# Fitting a helical minibinder to a Paenibacillus LytTR-type domain

This site poses a problem of mixed chemistry. Its strands expose greasy side chains right beside loops bearing charges and backbone polar groups. A binder has to cover the first kind of surface without stranding the second away from water. The target is an HTH LytTR-type domain-containing protein from Paenibacillus, and the binder is a 92-residue helical miniprotein.

Target sequence: MKSIVVIRREGKVLHDQAQWLNIEDVNFSEPEKIRGEIRTVLHTDNGEFVYCTTNDQIVELLSKESGFLITDRGRMANLKKEIVIDYEARKIFYQRYKSFVTIANSKLKLLKQYMHRHKK

Starting binder: DDEHDAELIRAIKYQLRYFGRHFGREFRDLFRDFDGDDDDDFDFFDDYDDRDRRRVYRRNLSILIQLVEELENPETRRRARRLLRRLRRLIQ

Folding the sequences together gives this model.
Amino acid sequence: MKSIVVIRREGKVLHDQAQWLNIEDVNFSEPEKIRGEIRTVLHTDNGEFVYCTTNDQIVELLSKESGFLITDRGRMANLKKEIVIDYEARKIFYQRYKSFVTIANSKLKLLKQYMHRHKK
Amino acid sequence: DDEHDAELIRAIKYQLRYFGRHFGREFRDLFRDFDGDDDDDFDFFDDYDDRDRRRVYRRNLSILIQLVEELENPETRRRARRLLRRLRRLIQ
């Protein structure tokens, strides 16, 4: 079981302790500018976490895991979670529409192929 | 295992970037002693003012201490603990 080192974020406040986050708990990741730096934010059912290394590193790690797909620039979606895909809006929704990750037009075909192969 | 400590080492190196206001020979020697072969470009975070410096150092030192104590390899952990002691003296 693979875990990564992250820092919990509540609003704009970063915690002063690191923790391990199980990769399977990640809904999606996206880049965000935080205090002048581009950092990767990992979205889960239990809050938001900031990755302690680069976006390229987290993309590399998540790309090796079943169910993760690059859906847009710098963004990874976990397709094994409970999701609702709006192909017209090009968004993957999590947490019953409380959060979403975008889908680039060029990624729609790959996403549809994945969903056809793995969903009834 | 090796992947566990590798992830921690990446996070430790990242957190060290917050101490860039102590940039100088002592800090470069400290960082070199920990990393061994790192002559890579490292961009220190220095976009915070002096009023925030104490808070930034306190937060990142707390995180750094935690990461060091979670290292599984005894030699790596000992080296990282030595780095931490030297860093704390440097930023007093």

All structures and outcomes here are computational predictions, judged at the interface, and none is a measurement. Each variant is built on the best design so far, called the working design, and compared with it. Changes are always in the binder, and target residues are marked as such.

## The two helices around target W20

The first variant is H4W+R10S, both in helix 1. H4 rests against target W20, while R10 lies along target T53 and Q57. The modelled interaction gets much weaker, and no reliable bound arrangement emerges. Tryptophan may be too bulky here, or serine too short to replace arginine's reach.

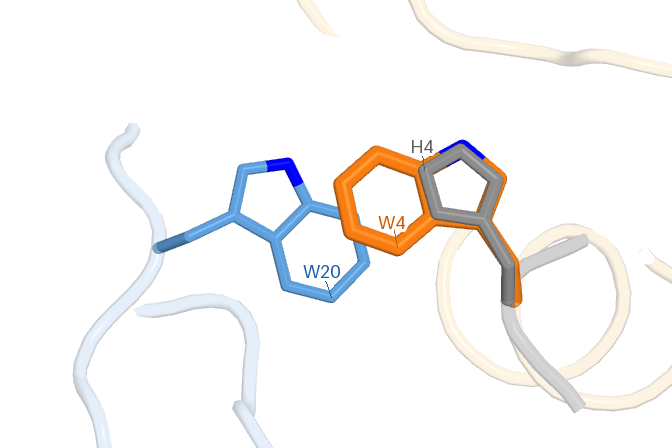
H4W beside target W20, overlaid on the earlier pose, with the old side chain gray, the new one orange and target residues blue. In every panel, a dashed line is a polar contact in that particular model; the discussion ignores those that don't recur across predictions.

Next comes F45L+Q66L. F45, in helix 3, touches target E37, and Q66, in helix 4, contacts target A18 and hydrogen-bonds to its backbone. The pair is predicted to be helpful and becomes the working design. L45 has no lasting contact, but L66 nestles among target V5, A18, Q19 and W20. The binder also shifts: H4 leaves target W20, while Y14 and Q15 gain hydrogen bonds to target E37 and the target C52 backbone. Covering the nonpolar patch with leucine plausibly outweighs glutamine's lost hydrogen bond, though neither change is tested alone.

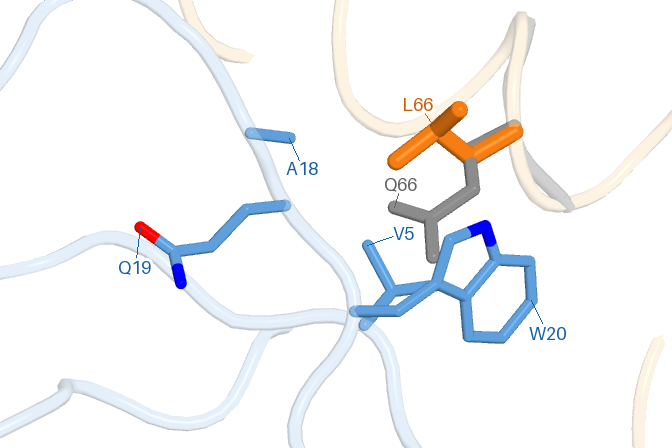
Q66L with target V5, A18, Q19 and W20, the old binder overlaid on the new pose.

L66P+E70K replaces that leucine and the glutamate a turn away, which leans on target W20. This variant is predicted to bind far more weakly, with no dependable placement. Proline is the natural suspect, since it lacks the backbone NH that a helix needs, although the charge reversal could contribute.

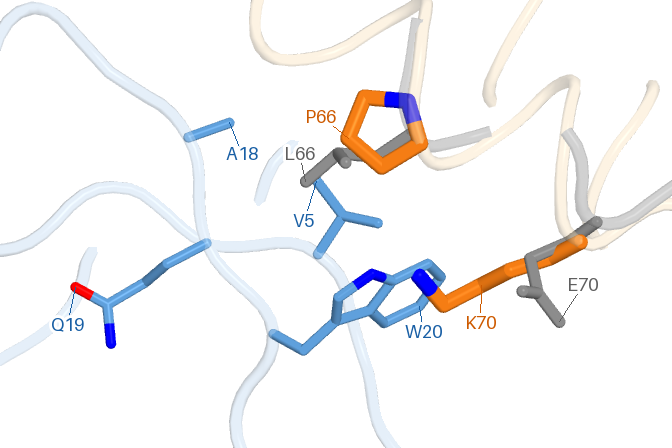
L66P+E70K overlaid on the earlier pose, near target V5, A18, Q19 and W20.

## The D16 loop and the neighboring strands

R59Q+L66R pairs another replacement of the leucine with a change earlier in helix 4. R59 lies against target I7, L14 and D16, hydrogen-bonds to the backbone of target L14 and H15, and forms a salt bridge with target D16. Predicted binding drops sharply, and the pose becomes uncertain. Glutamine cannot supply the salt bridge, and arginine at 66 would bring a charge onto greasy surface.

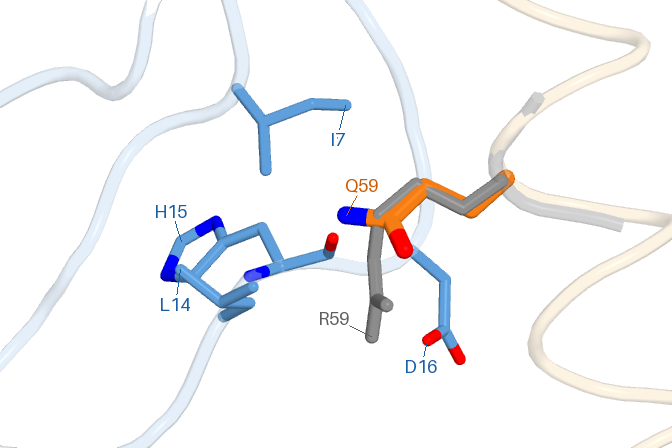
R59Q overlaid on the earlier pose, with target I7, L14, H15 and D16.

In A11Y+L67M, the old alanine only grazes target T53 and Q57, and the old leucine touches target V5. The combination is predicted to be very harmful, leaving no trustworthy complex. Leucine to methionine is usually a mild swap, so crowding by the tyrosine seems the likelier cause.

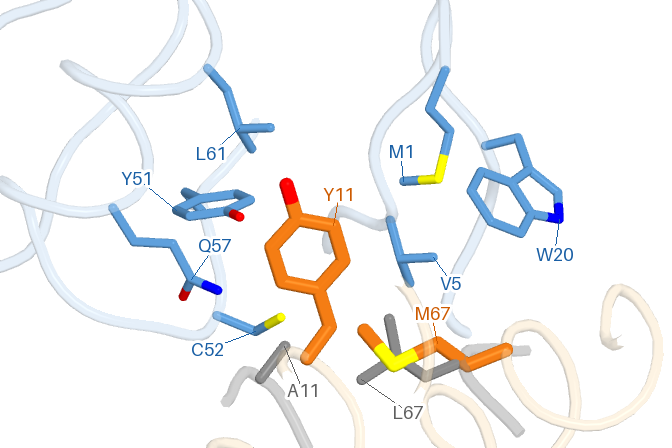
A11Y+L67M with target M1, V5, W20, Y51, C52, Q57 and L61.

A11Q+Y18F+R59I alters the same alanine, the tyrosine that hydrogen-bonds to target E37, and the arginine on the target's D16 loop. Here the modelled interaction weakens greatly and the binder finds no convincing position. Phenylalanine lacks the hydroxyl, isoleucine can make none of arginine's polar contacts, and glutamine may be too large at 11. Any of these could be responsible.

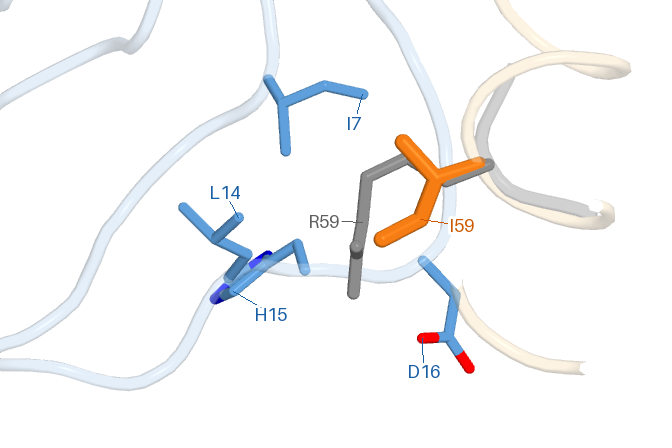
R59I beside target I7, L14, H15 and D16.

The next variant is E3R+D52N+I63M. E3 forms a salt bridge with target K64, D52 has no regular partner, and I63 sits among target V5, I7, A18 and C52. It is predicted to bind more weakly. M63 keeps the same neighbors, while R3 and N52 hold no persistent contact. The lost salt bridge may explain this, or flexible methionine may fill the space less well than branched isoleucine.

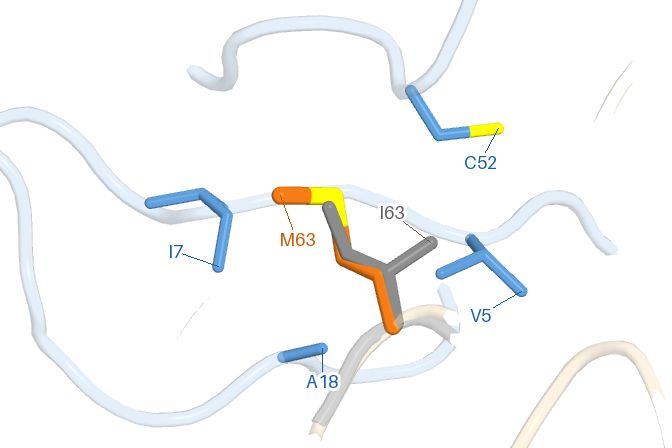
I63M among target V5, I7, A18 and C52.

Q15L+L66V+E70M changes the glutamine that hydrogen-bonds to the target C52 backbone, along with the two helix 4 residues touching target W20. The modelled interaction gets much weaker, and no pose can be trusted. Valine is shorter than leucine and less comfortable in a helix, so hydrophobicity alone may not suffice at 66. The other two changes could also matter.

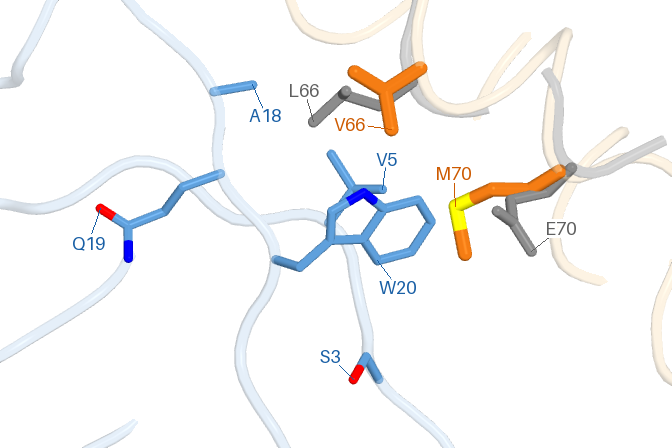
L66V+E70M overlaid on the earlier pose, near target S3, V5, A18, Q19 and W20.

R58N+I63F+L66W swaps an arginine that just brushes target D16 and puts aromatic rings at the two aliphatic positions over target V5 and A18. Together these are predicted to be strongly harmful. N58 makes no stable contact. F63 still reaches target I7 and A18, and W66 reaches target A18, Q19 and W20, but both lose target V5. The binder shifts, regaining some starting contacts through H4 and E7 while R59 loses target I7. The rings probably prop helix 4 away from the strands.

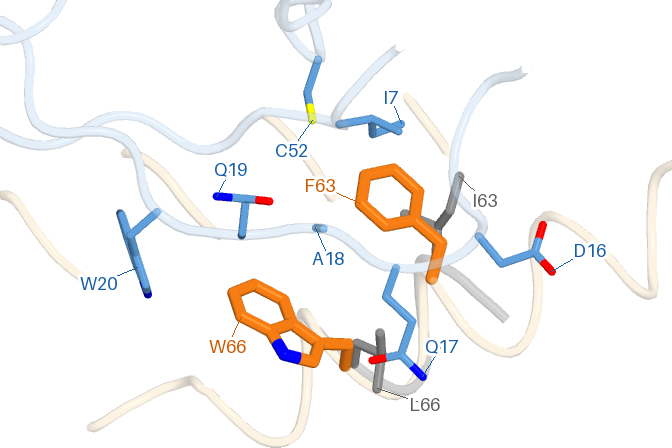
L66W+I63F with target I7, D16, Q17, A18, Q19, W20 and C52, the old binder overlaid on the new pose.

R59K+L66E revisits the arginine bonded to the target's D16 loop and the leucine beside target W20. Much weaker binding is predicted, without a well-defined complex. Lysine keeps the charge but lacks the broad guanidinium group that can serve several acceptors at once. Glutamate would be costly to bury at 66, however, so lysine's own effect stays unknown.

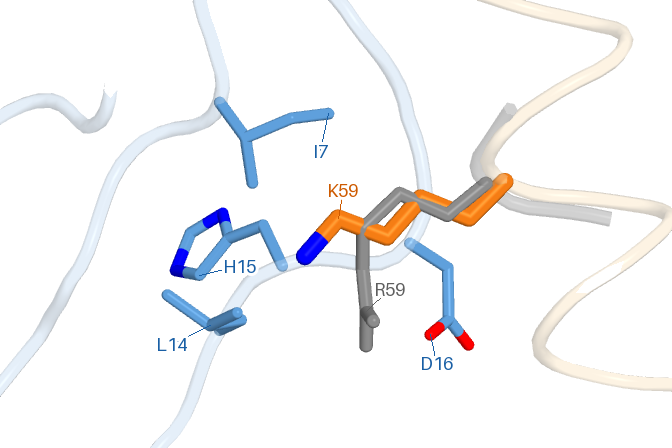
R59K overlaid on the earlier pose, with target I7, L14, H15 and D16.

## The T53 loop and the charged rim

In Y14S+Y48E+E70V, the old Y14 lies across target T53 and T54 and hydrogen-bonds to target E37. Y48, in a loop, has no consistent contact, and E70 touches target W20. The modelled interaction becomes far weaker, and the binder's placement is unresolved. Serine would uncover the threonines, which is a reasonable explanation, though not the only possible one.

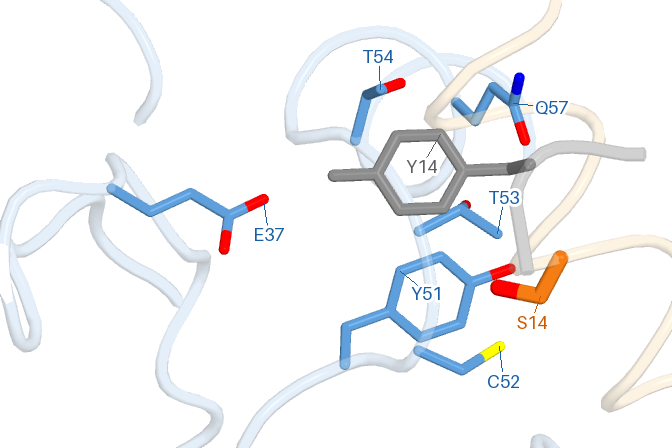
Y14S overlaid on the earlier pose, near target E37, Y51, C52, T53, T54 and Q57.

E7D+D52E shortens one acidic side chain and lengthens another. E7 has a salt bridge with target K64, while D52 has no steady partner. This variant is predicted to bind more tightly and takes over as the working design. D7 gives up its contact, but E52 forms a salt bridge with target R35. The extra methylene probably brings the carboxylate within reach, although the contacts alone don't show why trading one ion pair for another pays.

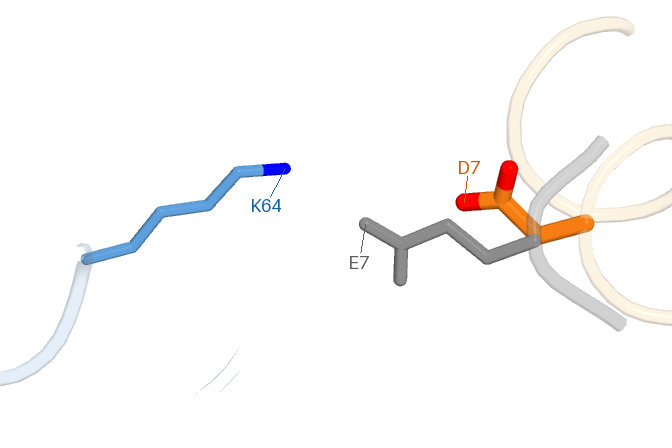
E7D beside target K64.

A11S+Y14F+Q15I reworks one face of helix 1. At this point A11 skims target T53, Y14 covers target T53 and T54, and Q15 hydrogen-bonds to the target C52 backbone. The modelled interaction gets stronger, so all three changes are carried forward. S11 hydrogen-bonds to target Q57, F14 keeps both threonine contacts, and I15 trades the backbone bond for contact with target T53. Threonine's methyl group can suit nonpolar neighbors, and serine adds a hydroxyl with little bulk, but the credit cannot be divided.

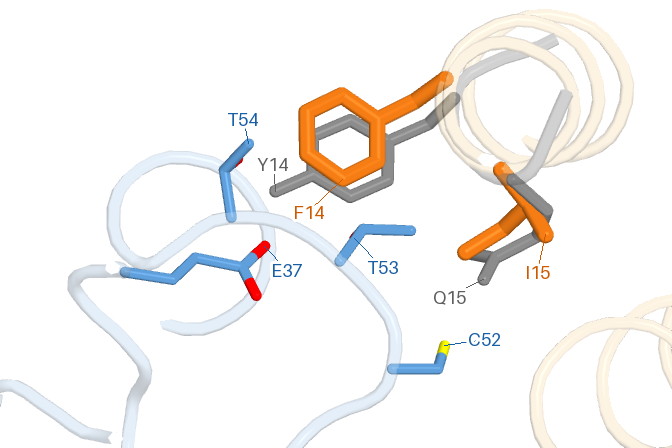
Y14F+Q15I with target E37, C52, T53 and T54.

S11N+F14T+S62Y replaces the serine bonded to target Q57, the ring over the target threonines, and a helix 4 serine. That residue, S62, touches target Q17 and hydrogen-bonds to the backbone of target D16 and A18. The set is predicted to be very harmful, and no credible pose remains. A serine that close to the target backbone probably leaves no room for tyrosine. Position 11 also grows and position 14 loses its ring, as in earlier variants that fared poorly.

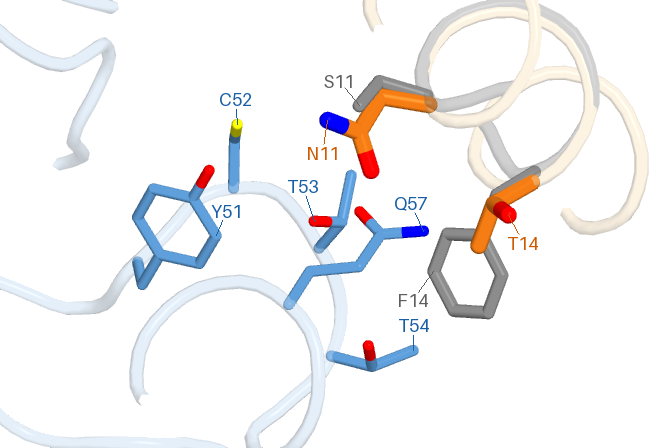
S11N+F14T overlaid on the earlier pose, near target Y51, C52, T53, T54 and Q57.

## Helices 3 and 4 along the strands

F44M+R55M+L66N changes a phenylalanine resting on target E37, an arginine in faint contact with target D16, and the leucine among target V5, A18, Q19 and W20. Predicted binding falls steeply, with no clear docking position. Asparagine is short and polar, so it probably covers that patch poorly. The methionines may add to the loss.

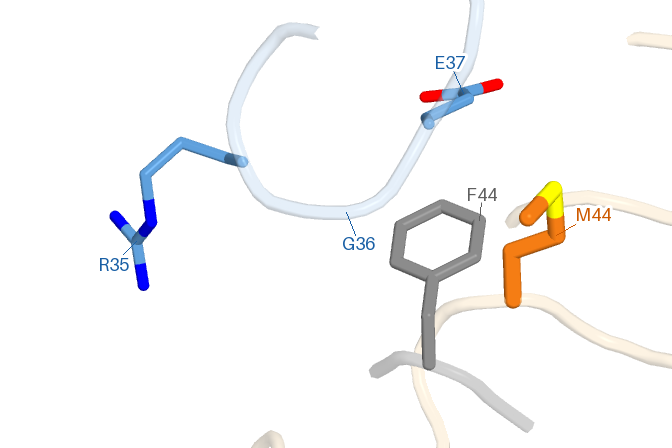
F44M overlaid on the earlier pose, beside target R35, G36 and E37.

S11A+I63A trims both the serine bonded to target Q57 and the isoleucine amid target V5, I7, A18 and C52. The variant is predicted to bind far more weakly and has no reliable pose. Earlier working designs docked with alanine at 11, which points toward a cavity left at 63 as the main problem.

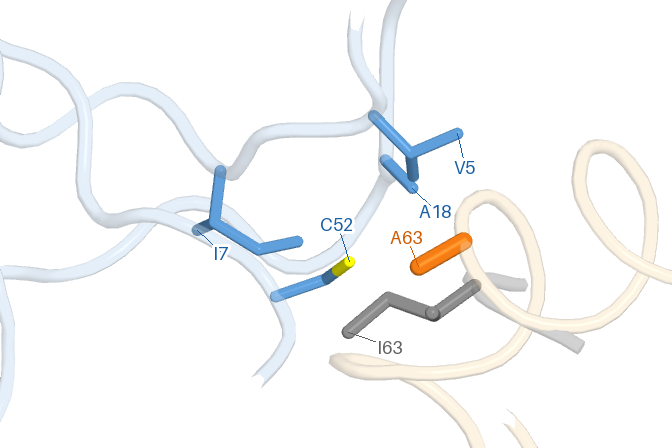
I63A overlaid on the earlier pose, with target V5, I7, A18 and C52.

## What this target wants

The best design combines F45L+Q66L, E7D+D52E and A11S+Y14F+Q15I. It is predicted to bind far more tightly than the starting binder, and its modelled interface is well defined.

Final binder: DDEHDADLIRSIKFILRYFGRHFGREFRDLFRDFDGDDDDDFDFLDDYDDRERRRVYRRNLSILILLVEELENPETRRRARRLLRRLRRLIQ

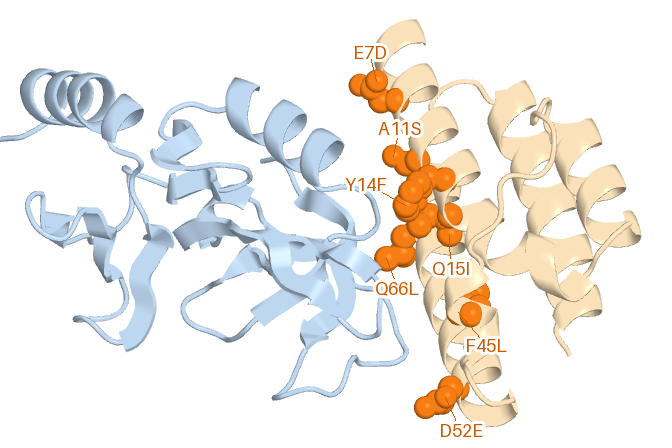
The whole final complex, with the target pale blue, the binder pale orange and the side chains that differ from the start as orange spheres.

Because every variant carries several changes, the preferences at single positions are inferences. The predictions favor medium-sized aliphatic side chains on helix 4, with I63, L66 and L67 covering target V5 and the surface around it. Variants that put aromatic, smaller, charged or helix-breaking residues at 63 or 66 all fare poorly.

Beside that patch, they favor precise polar contacts. Binder R59 and S62 grip the backbone of the target's D16 loop, R58 and R59 pair with target D16, and E52 reaches target R35. Around the edges, binder Y18 and F44 meet target E37, Y48 meets target R35, and E70 lies against target W20.

On helix 1, the predictions favor a small residue at 11, preferably serine facing target Q57, an aromatic ring at 14 over target T53 and T54, and isoleucine at 15. They disfavor adding bulk at 11 or 62, removing the ring at 14, or giving up the arginine at 59.